# Nanobody mutations against a DUF4312 family protein

The target is a DUF4312 family protein from Thermoanaerobacteraceae.

Target sequence: MYKEFEKKLKIKGNGETIEEVFNKIFSQIKSRLVEKTKELLIRIEPKSVVIINARKIVYTERFLGLFFPRKRTFYEIETEITVRVGIIEISQIKFEESENKLSFLCNLKK

Starting nanobody, numbered sequentially along the chain: DVQLQASGGGSVQAGGSLRLSCVASQNTFNLFYAGWYRQVPGSQRERVALIILDYTEYAGSVEGRFTISRDNAKNSIYLQMNNLKPEDSAVYYCRAKTFGDYWGQGTQVTVSS

Predicted structure:
Amino acid sequence: MYKEFEKKLKIKGNGETIEEVFNKIFSQIKSRLVEKTKELLIRIEPKSVVIINARKIVYTERFLGLFFPRKRTFYEIETEITVRVGIIEISQIKFEESENKLSFLCNLKK
Amino acid sequence: DVQLQASGGGSVQAGGSLRLSCVASQNTFNLFYAGWYRQVPGSQRERVALIILDYTEYAGSVEGRFTISRDNAKNSIYLQMNNLKPEDSAVYYCRAKTFGDYWGQGTQVTVSS
């Protein structure tokens, strides 16, 4: 049985560039959805992305104390992502158990 | 799957302007993570502009001349190109990276001196 529903996910990412942060955030969506369901996940449709928390950490990297200072930037961003998810409910499949091919065929002929 | 359709290319004299558009095929698809790339025959594609939510980034060669924007209501991103130079001549491609990696078919930009 195919079902669609909306799911909200809170996903964090970090990195030295904004692009790195969002690559990490978006790459987690599928794994987070798969982790939460035993059903077959066949469709993921993004609806919205909201930034819950964003932090920029700027620090100075030094060699031999104060010689050759260099500014470094580190970002931490938490998002709430709303997705529309499509699944097939494989847990509702009803299987017939069969011992062997000849026995199965004989039973069907009756 | 999402299809991206790029348009707005053409021929213009140096110093002129063009506006490229890229429309996603699905009305509910958002272009949260998208960009514009360009390619001259025989070269690799280079990223010209990037937009992630409200964050933008540009290649140094186009900074100050090009502007990327997004209109969520029209499911579109744009590239406004001002003060065009012959070196900007290329096929321009849009790209979307939300739940996959999708490319538009490209639109040719030709800048004559």
């Amino acid at each position: 049985m195919y079902k669609e529903f909306e799911k909200k996910l809170k996903i964090k990412g970090n990195g030295e560039t904004i692009e790195e942060v969002f690559n990490k955030i978006f790459s987690q969506i599928k794994s987070r959805l798969v982790e939460k369901t035993k059903e077959l996940l066949i469709r993921i449709e993004p609806k919205s992305v909201v930034i819950i928390n964003a932090r920029k950490i700027v620090y100075t990297e030094r060699f031999l104390g104060l010689f050759f200072p260099r500014k470094r930037t580190f970002y931490e961003i938490e998002t709430e992502i709303t997705v529309r998810v499509g699944i097939i409910e494989i847990s509702q499949i009803k299987f017939e158990e069969s011992e062997n091919k000849l026995s199965f065929l004989c039973n069907l002929k009756k | 799957d999402v299809q991206l359709q790029a348009s707005g290319g053409g021929s213009v004299q140096a110093g002129g302007s063009l506006r490229l558009s890229c429309v996603a095929s699905q009305n509910t698809f958002n272009l949260f993570y998208a960009g514009w790339y360009r390619q001259v025959p025989g070269s690799q594609r280079e990223r010209v502009a990037l937009i992630i939510l409200d964050y933008t980034e540009y290649a140094g060669s186009v900074e100050g001349r090009f502007t990327i924007s997004r209109d969520n209501a029209k499911n579109s991103i744009y590239l406004q190109m001002n003060n065009l130079k012959p070196e900007d001549s290329a096929v321009y491609y849009c790209r979307a990276k939300t739940f996959g990696d999708y490319w538009g078919q490209g639109t040719q930009v030709t800048v004559s001196s």

Every structure and binding effect here is a computer prediction, and none is measured.

## The target helix and its surroundings

Is the mutant with T to N at position 28 and Y to R at position 33 worse at binding than the template (the best design so far, initially the starting nanobody)?

Result: Yes, it is predicted to be worse, and the starting design stays. In the template's CDR1, T28 rests on target E45, while Y33 hydrogen-bonds to target E19 and N23 and lies against F26. The mutant cannot be placed reliably. Arginine might pair with E19 but lacks tyrosine's flat ring, though either mutation could be responsible.

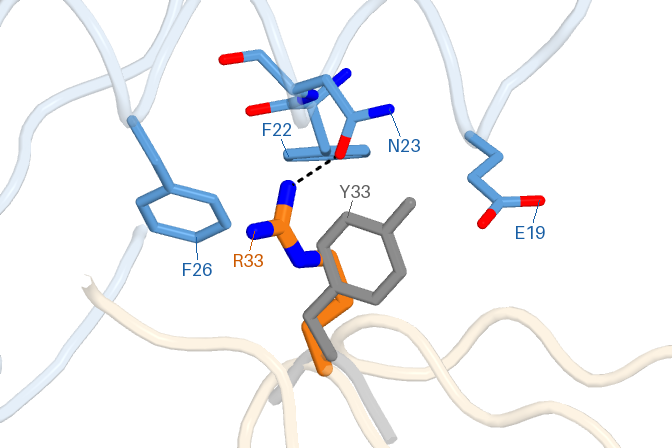
Y to R at position 33 near target E19, N23 and F26, with the old side chain gray, the new one orange and target residues blue. Only one of the repeated predictions is pictured each time, with dashes for its possible hydrogen bonds; the text goes by what most predictions agree on, which may be fewer bonds.

Is there any binding penalty from I to L at position 52 with Y to F at position 55?

Result: Yes, a predicted penalty. In CDR2, I52 sits against target I18 and F22, and Y55 against I18. The mutations only shift a branch and remove a hydroxyl, yet the binding mode becomes uncertain. This greasy patch may be sensitive to exact shape.

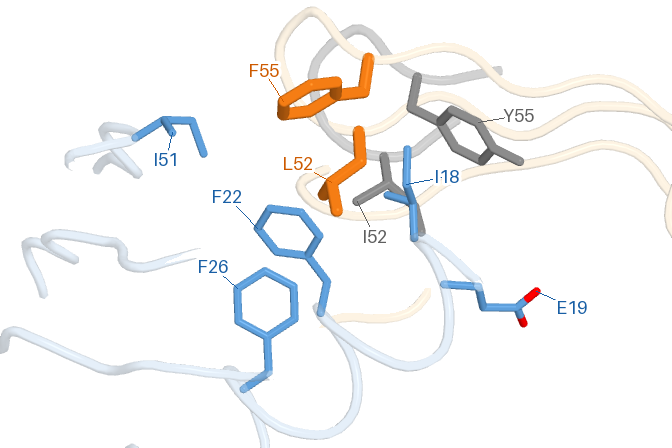
I to L at position 52 and Y to F at position 55 near target I18 and F22.

Is this binder improved by F to R at position 99?

Result: It appears not; predicted binding worsens. F99 in CDR3 nestles between target I29 on the helix and I44, E45 and P46 on a strand. Arginine yields no dependable placement, probably because this largely nonpolar site suits a charge poorly, even with E45 nearby.

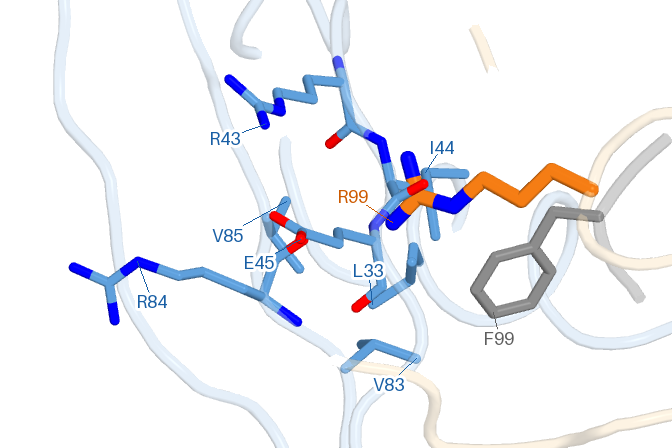
F to R at position 99, laid onto the template's pose, near target R43, I44 and E45.

Does Y to L at position 55 make a worse binder than the template?

Result: Yes, it is modelled as worse. The tyrosine covers target I18, and with leucine the complex is poorly defined. Leucine is hydrophobic too, so the ring's reach or breadth may be what matters.

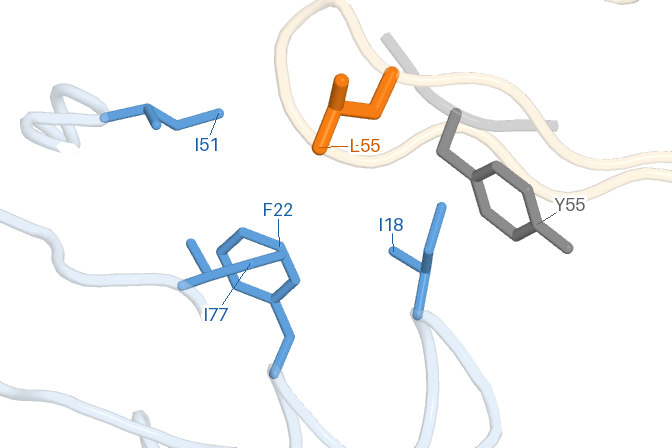
Y to L at position 55 near target I18 and F22.

Is there any binding penalty from Y to A at position 33?

Result: Yes, a penalty is predicted, and no clear binding mode remains. Alanine can neither hydrogen-bond to target E19 and N23 nor reach across to F26. This single mutation suggests that Y33 anchors the binder to the helix.

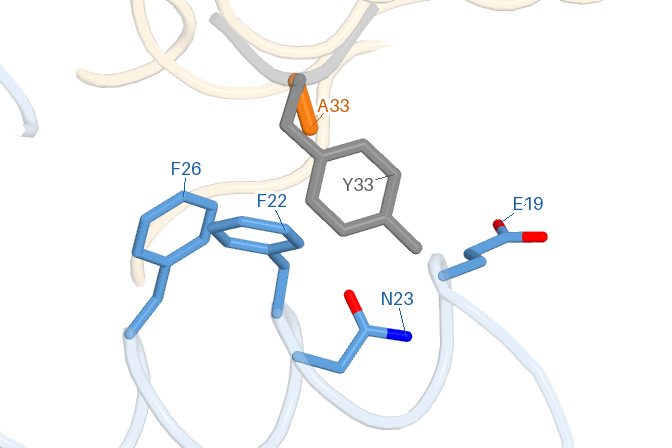
Y to A at position 33 near target E19, N23 and F26.

Is the binder improved by Y to W at position 33 with I to G at position 52?

Result: It appears not; computed binding worsens and the placement is unreliable. Tryptophan keeps a ring but lacks the hydroxyl that serves target E19 and N23. Glycine removes the side chain covering target I18 and F22. Either loss could explain the outcome.

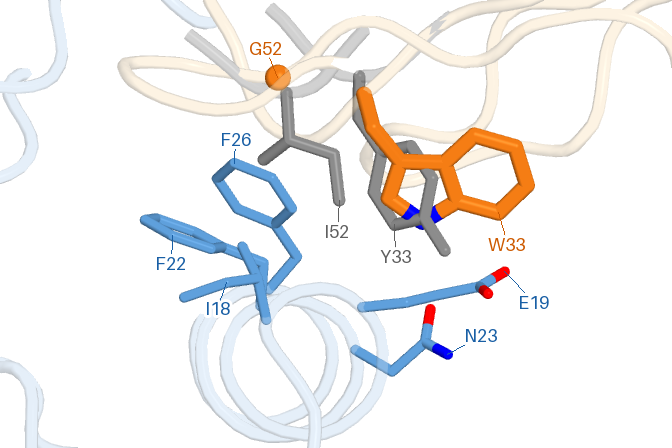
Y to W at position 33 and I to G at position 52, laid onto the template's pose, near target I18, E19, F22 and N23.

## Where the target's strand meets its helix

Is the mutant with F to W at position 99 worse at binding than the template?

Result: Yes, it is predicted to be worse, with no trustworthy docking. Tryptophan is aromatic like the original, but may be too bulky for the space among target I29, I44 and P46.

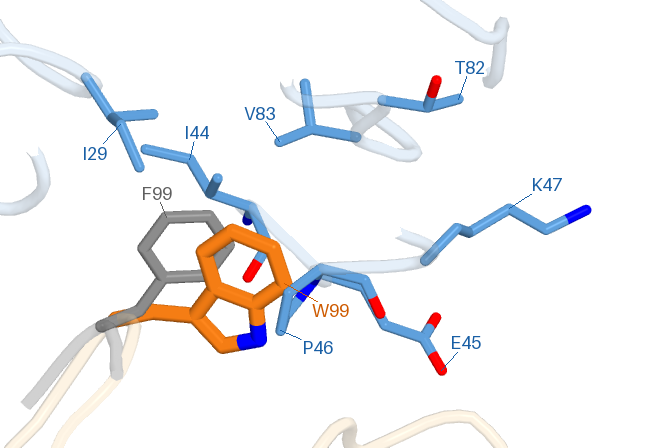
F to W at position 99, laid onto the template's pose, near target I29, I44 and P46.

Is there any penalty from F to D at position 32 with L to H at position 50?

Result: Yes, a modelled binding penalty, and the complex is ill defined. F32 in CDR1 lies along target K47, S48 and V49, and L50 in CDR2 touches target E19. Both mutations trade hydrophobic surface for polar groups, plausibly at a cost, but their effects cannot be separated.

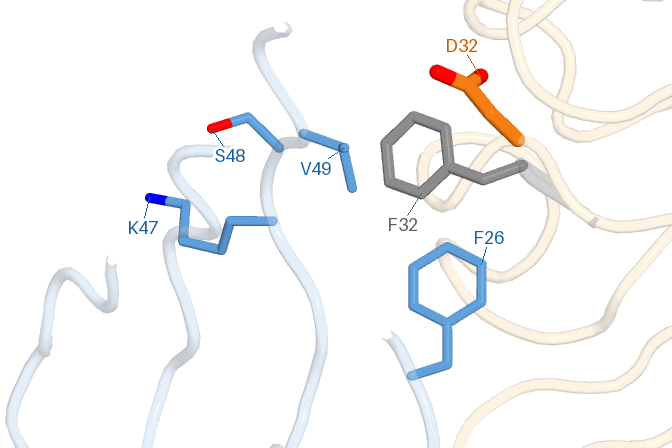
F to D at position 32, laid onto the template's pose, near target K47, S48 and V49.

Is this binder improved by F to I at position 32 with T to R at position 98?

Result: It appears not; predicted binding worsens and the orientation is uncertain. Isoleucine offers the target's strand less flat surface than F32 does. Arginine puts a long, charged chain where the small T98 of CDR3 meets target P46. Either could be the cause.

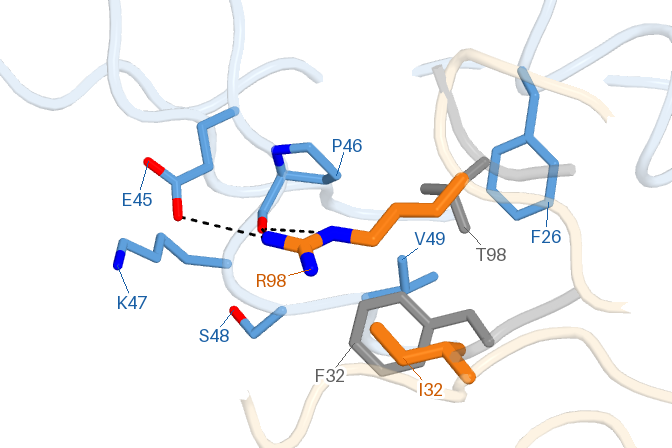
F to I at position 32 and T to R at position 98 near target P46, K47, S48 and V49.

Is the mutant with L to M at position 53 and F to M at position 99 a worse binder than the template?

Result: No, it is predicted to be better, and it becomes the template. In CDR2, M53 keeps leucine's contacts with target F22, V49 and I51. M99 holds target I29, I44 and P46 but lets go of E45, while binder T98 gains contact with target F26. Flexible methionine may settle into these nonpolar sites more easily, although neither mutation can be credited alone.

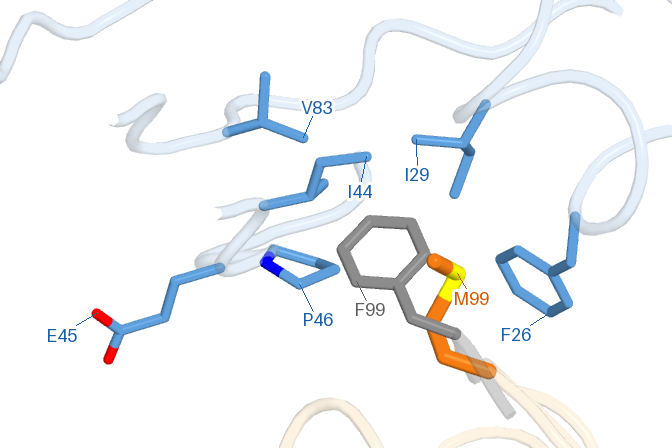
F to M at position 99 near target F26, I29, I44 and P46.

## CDR1 and the base of CDR3

Is there any binding penalty from F to Y at position 29 with Y to V at position 33?

Result: Yes, a predicted penalty, and the mutant finds no convincing position. Binder F29 has no consistent target contact, whereas Y33 hydrogen-bonds to target E19 and N23. Valine, like alanine, cannot do that or supply a ring, making it the likelier cause.

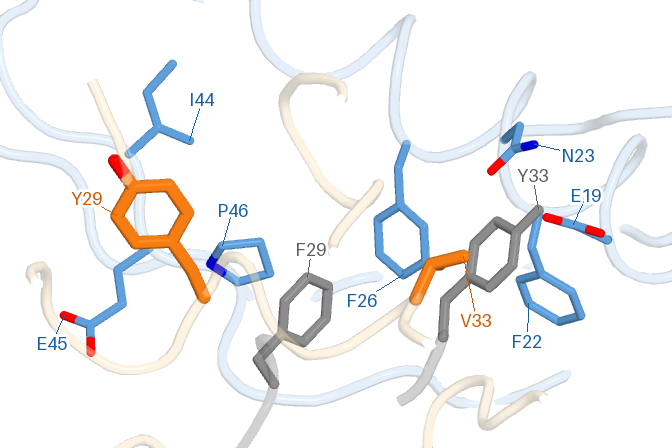
Y to V at position 33 and F to Y at position 29 near target E19, N23, F26 and E45.

Is the binder improved by F to Y at position 29 with F to W at position 32?

Result: It appears not; predicted binding is about the same, so the template stays. Y29 only grazes target E45. W32 keeps the contact with target V49 but loses the one F32 makes with S48. A larger ring seems tolerable here, and the tolerance of Y29 further implicates valine in the previous mutant.

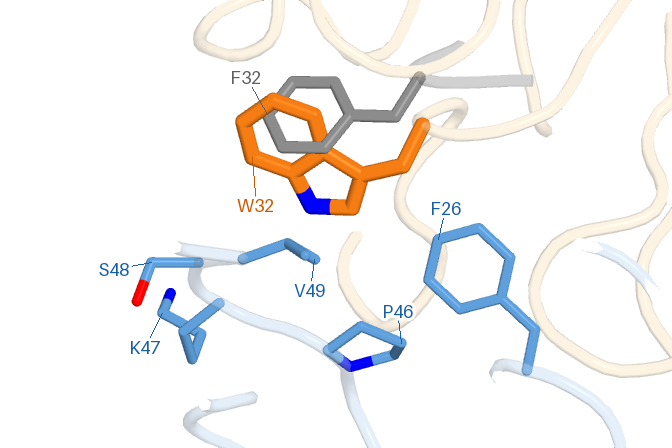
F to W at position 32 near target S48 and V49.

Is the mutant with K to Y at position 97 worse at binding than the template?

Result: Yes, it is predicted to be far worse, with no reliable placement. K97 hydrogen-bonds to target N23 in the starting design but only brushes it in this template, so that contact hardly explains the drop. A rigid ring might crowd the interface or reshape CDR3.

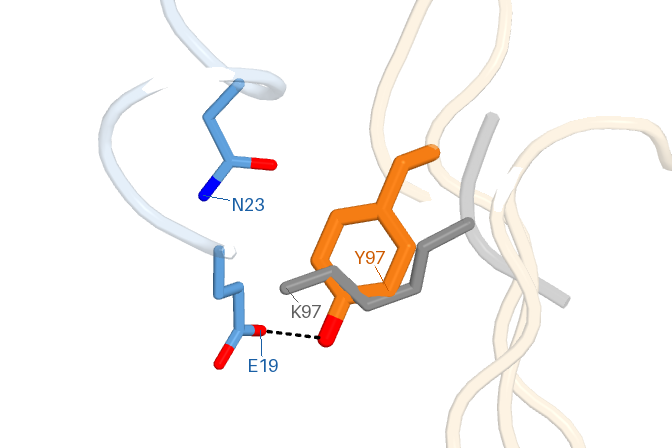
K to Y at position 97 near target E19 and N23.

Is there any binding penalty from F to P at position 32?

Result: Yes, a large computed penalty, and the binding mode is unresolved. Proline removes the aromatic ring lying on target S48 and V49. It also constrains the backbone, which could displace the neighbouring binder Y33.

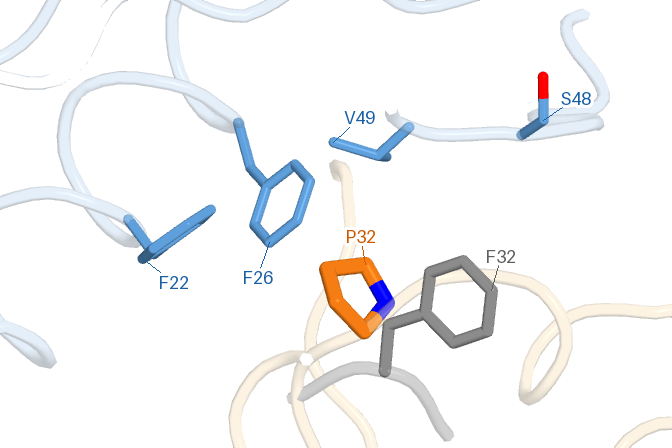
F to P at position 32 near target F26, S48 and V49.

## Loop positions around the target's strands

Is this binder improved by T to E at position 28 with M to V at position 53?

Result: It appears so; predicted binding improves, and this mutant becomes the template. T28 has no lasting contact by this stage, but E28 forms a salt bridge with target K47. The shorter V53 keeps target F22 and V49 while losing I51. The charge pair is a plausible source of the gain, though it is not tested alone.

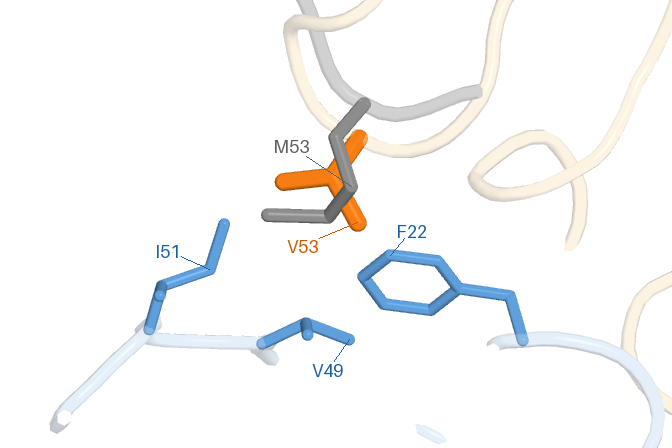
M to V at position 53 near target F22, V49 and I51.

Does N to G at position 30 make a worse binder than the template?

Result: No, it is modelled as better and is carried forward. Both residues only skim target P46. Elsewhere, binder Y33 loses its hydrogen bond to target N23, and binder E57 approaches the like-charged target E19. These contacts do not explain the gain; glycine may let CDR1 bend more comfortably.

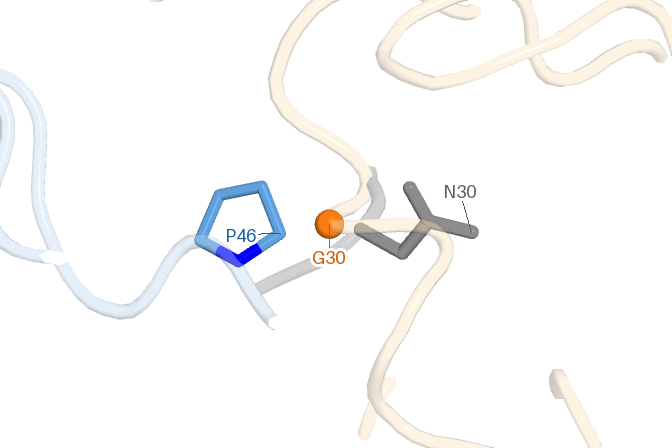
N to G at position 30 near target P46.

Is there any binding penalty from F to V at position 29?

Result: None; it brings a predicted bonus and is kept. F29 makes only glancing contact with target P46, and V29 has no persistent partner. The benefit is presumably indirect, perhaps through the shape of CDR1.

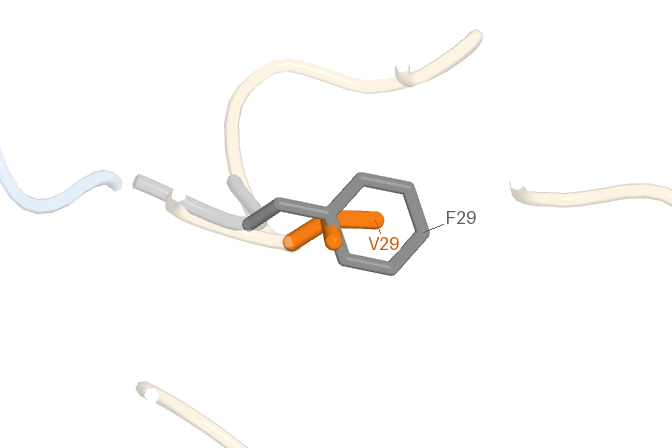
F to V at position 29, with no target residue close enough to be drawn.

## The whole interface

That mutant is the best design overall, with a confidently modelled interface and far better predicted binding than the start. It carries E28, V29, G30, V53 and M99.

Final sequence: DVQLQASGGGSVQAGGSLRLSCVASQNEVGLFYAGWYRQVPGSQRERVALIIVDYTEYAGSVEGRFTISRDNAKNSIYLQMNNLKPEDSAVYYCRAKTMGDYWGQGTQVTVSS

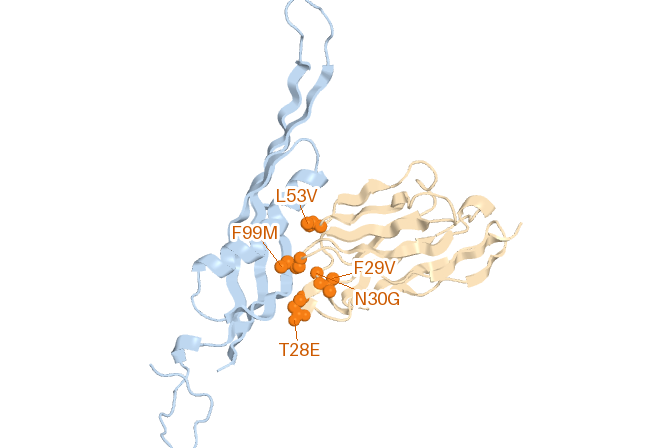
The final complex, with the target pale blue, the binder pale orange and side chains that differ from the start as orange spheres.

On the target's helix, the predictions favor tyrosine at binder position 33, hydrogen-bonded to target E19 and lying against N23 and F26. Binder R47, never mutated, also pairs with E19. The hydrophobic patch of target I18, F22 and V49 suits binder I52, Y55 and an aliphatic residue at position 53.

Along the strand, they favor an aromatic ring at binder position 32 and a moderately sized nonpolar side chain at 99, such as methionine, against target I29, I44 and P46. The small binder T98 meets target F26. An acid at position 28 finds a basic partner, target R43 in the final model and K47 earlier, and small residues at 29 and 30 fare well.

The predictions argue against arginine or tryptophan at position 99, leucine at 55 and replacing Y33, and most strongly against proline at 32 or tyrosine at 97.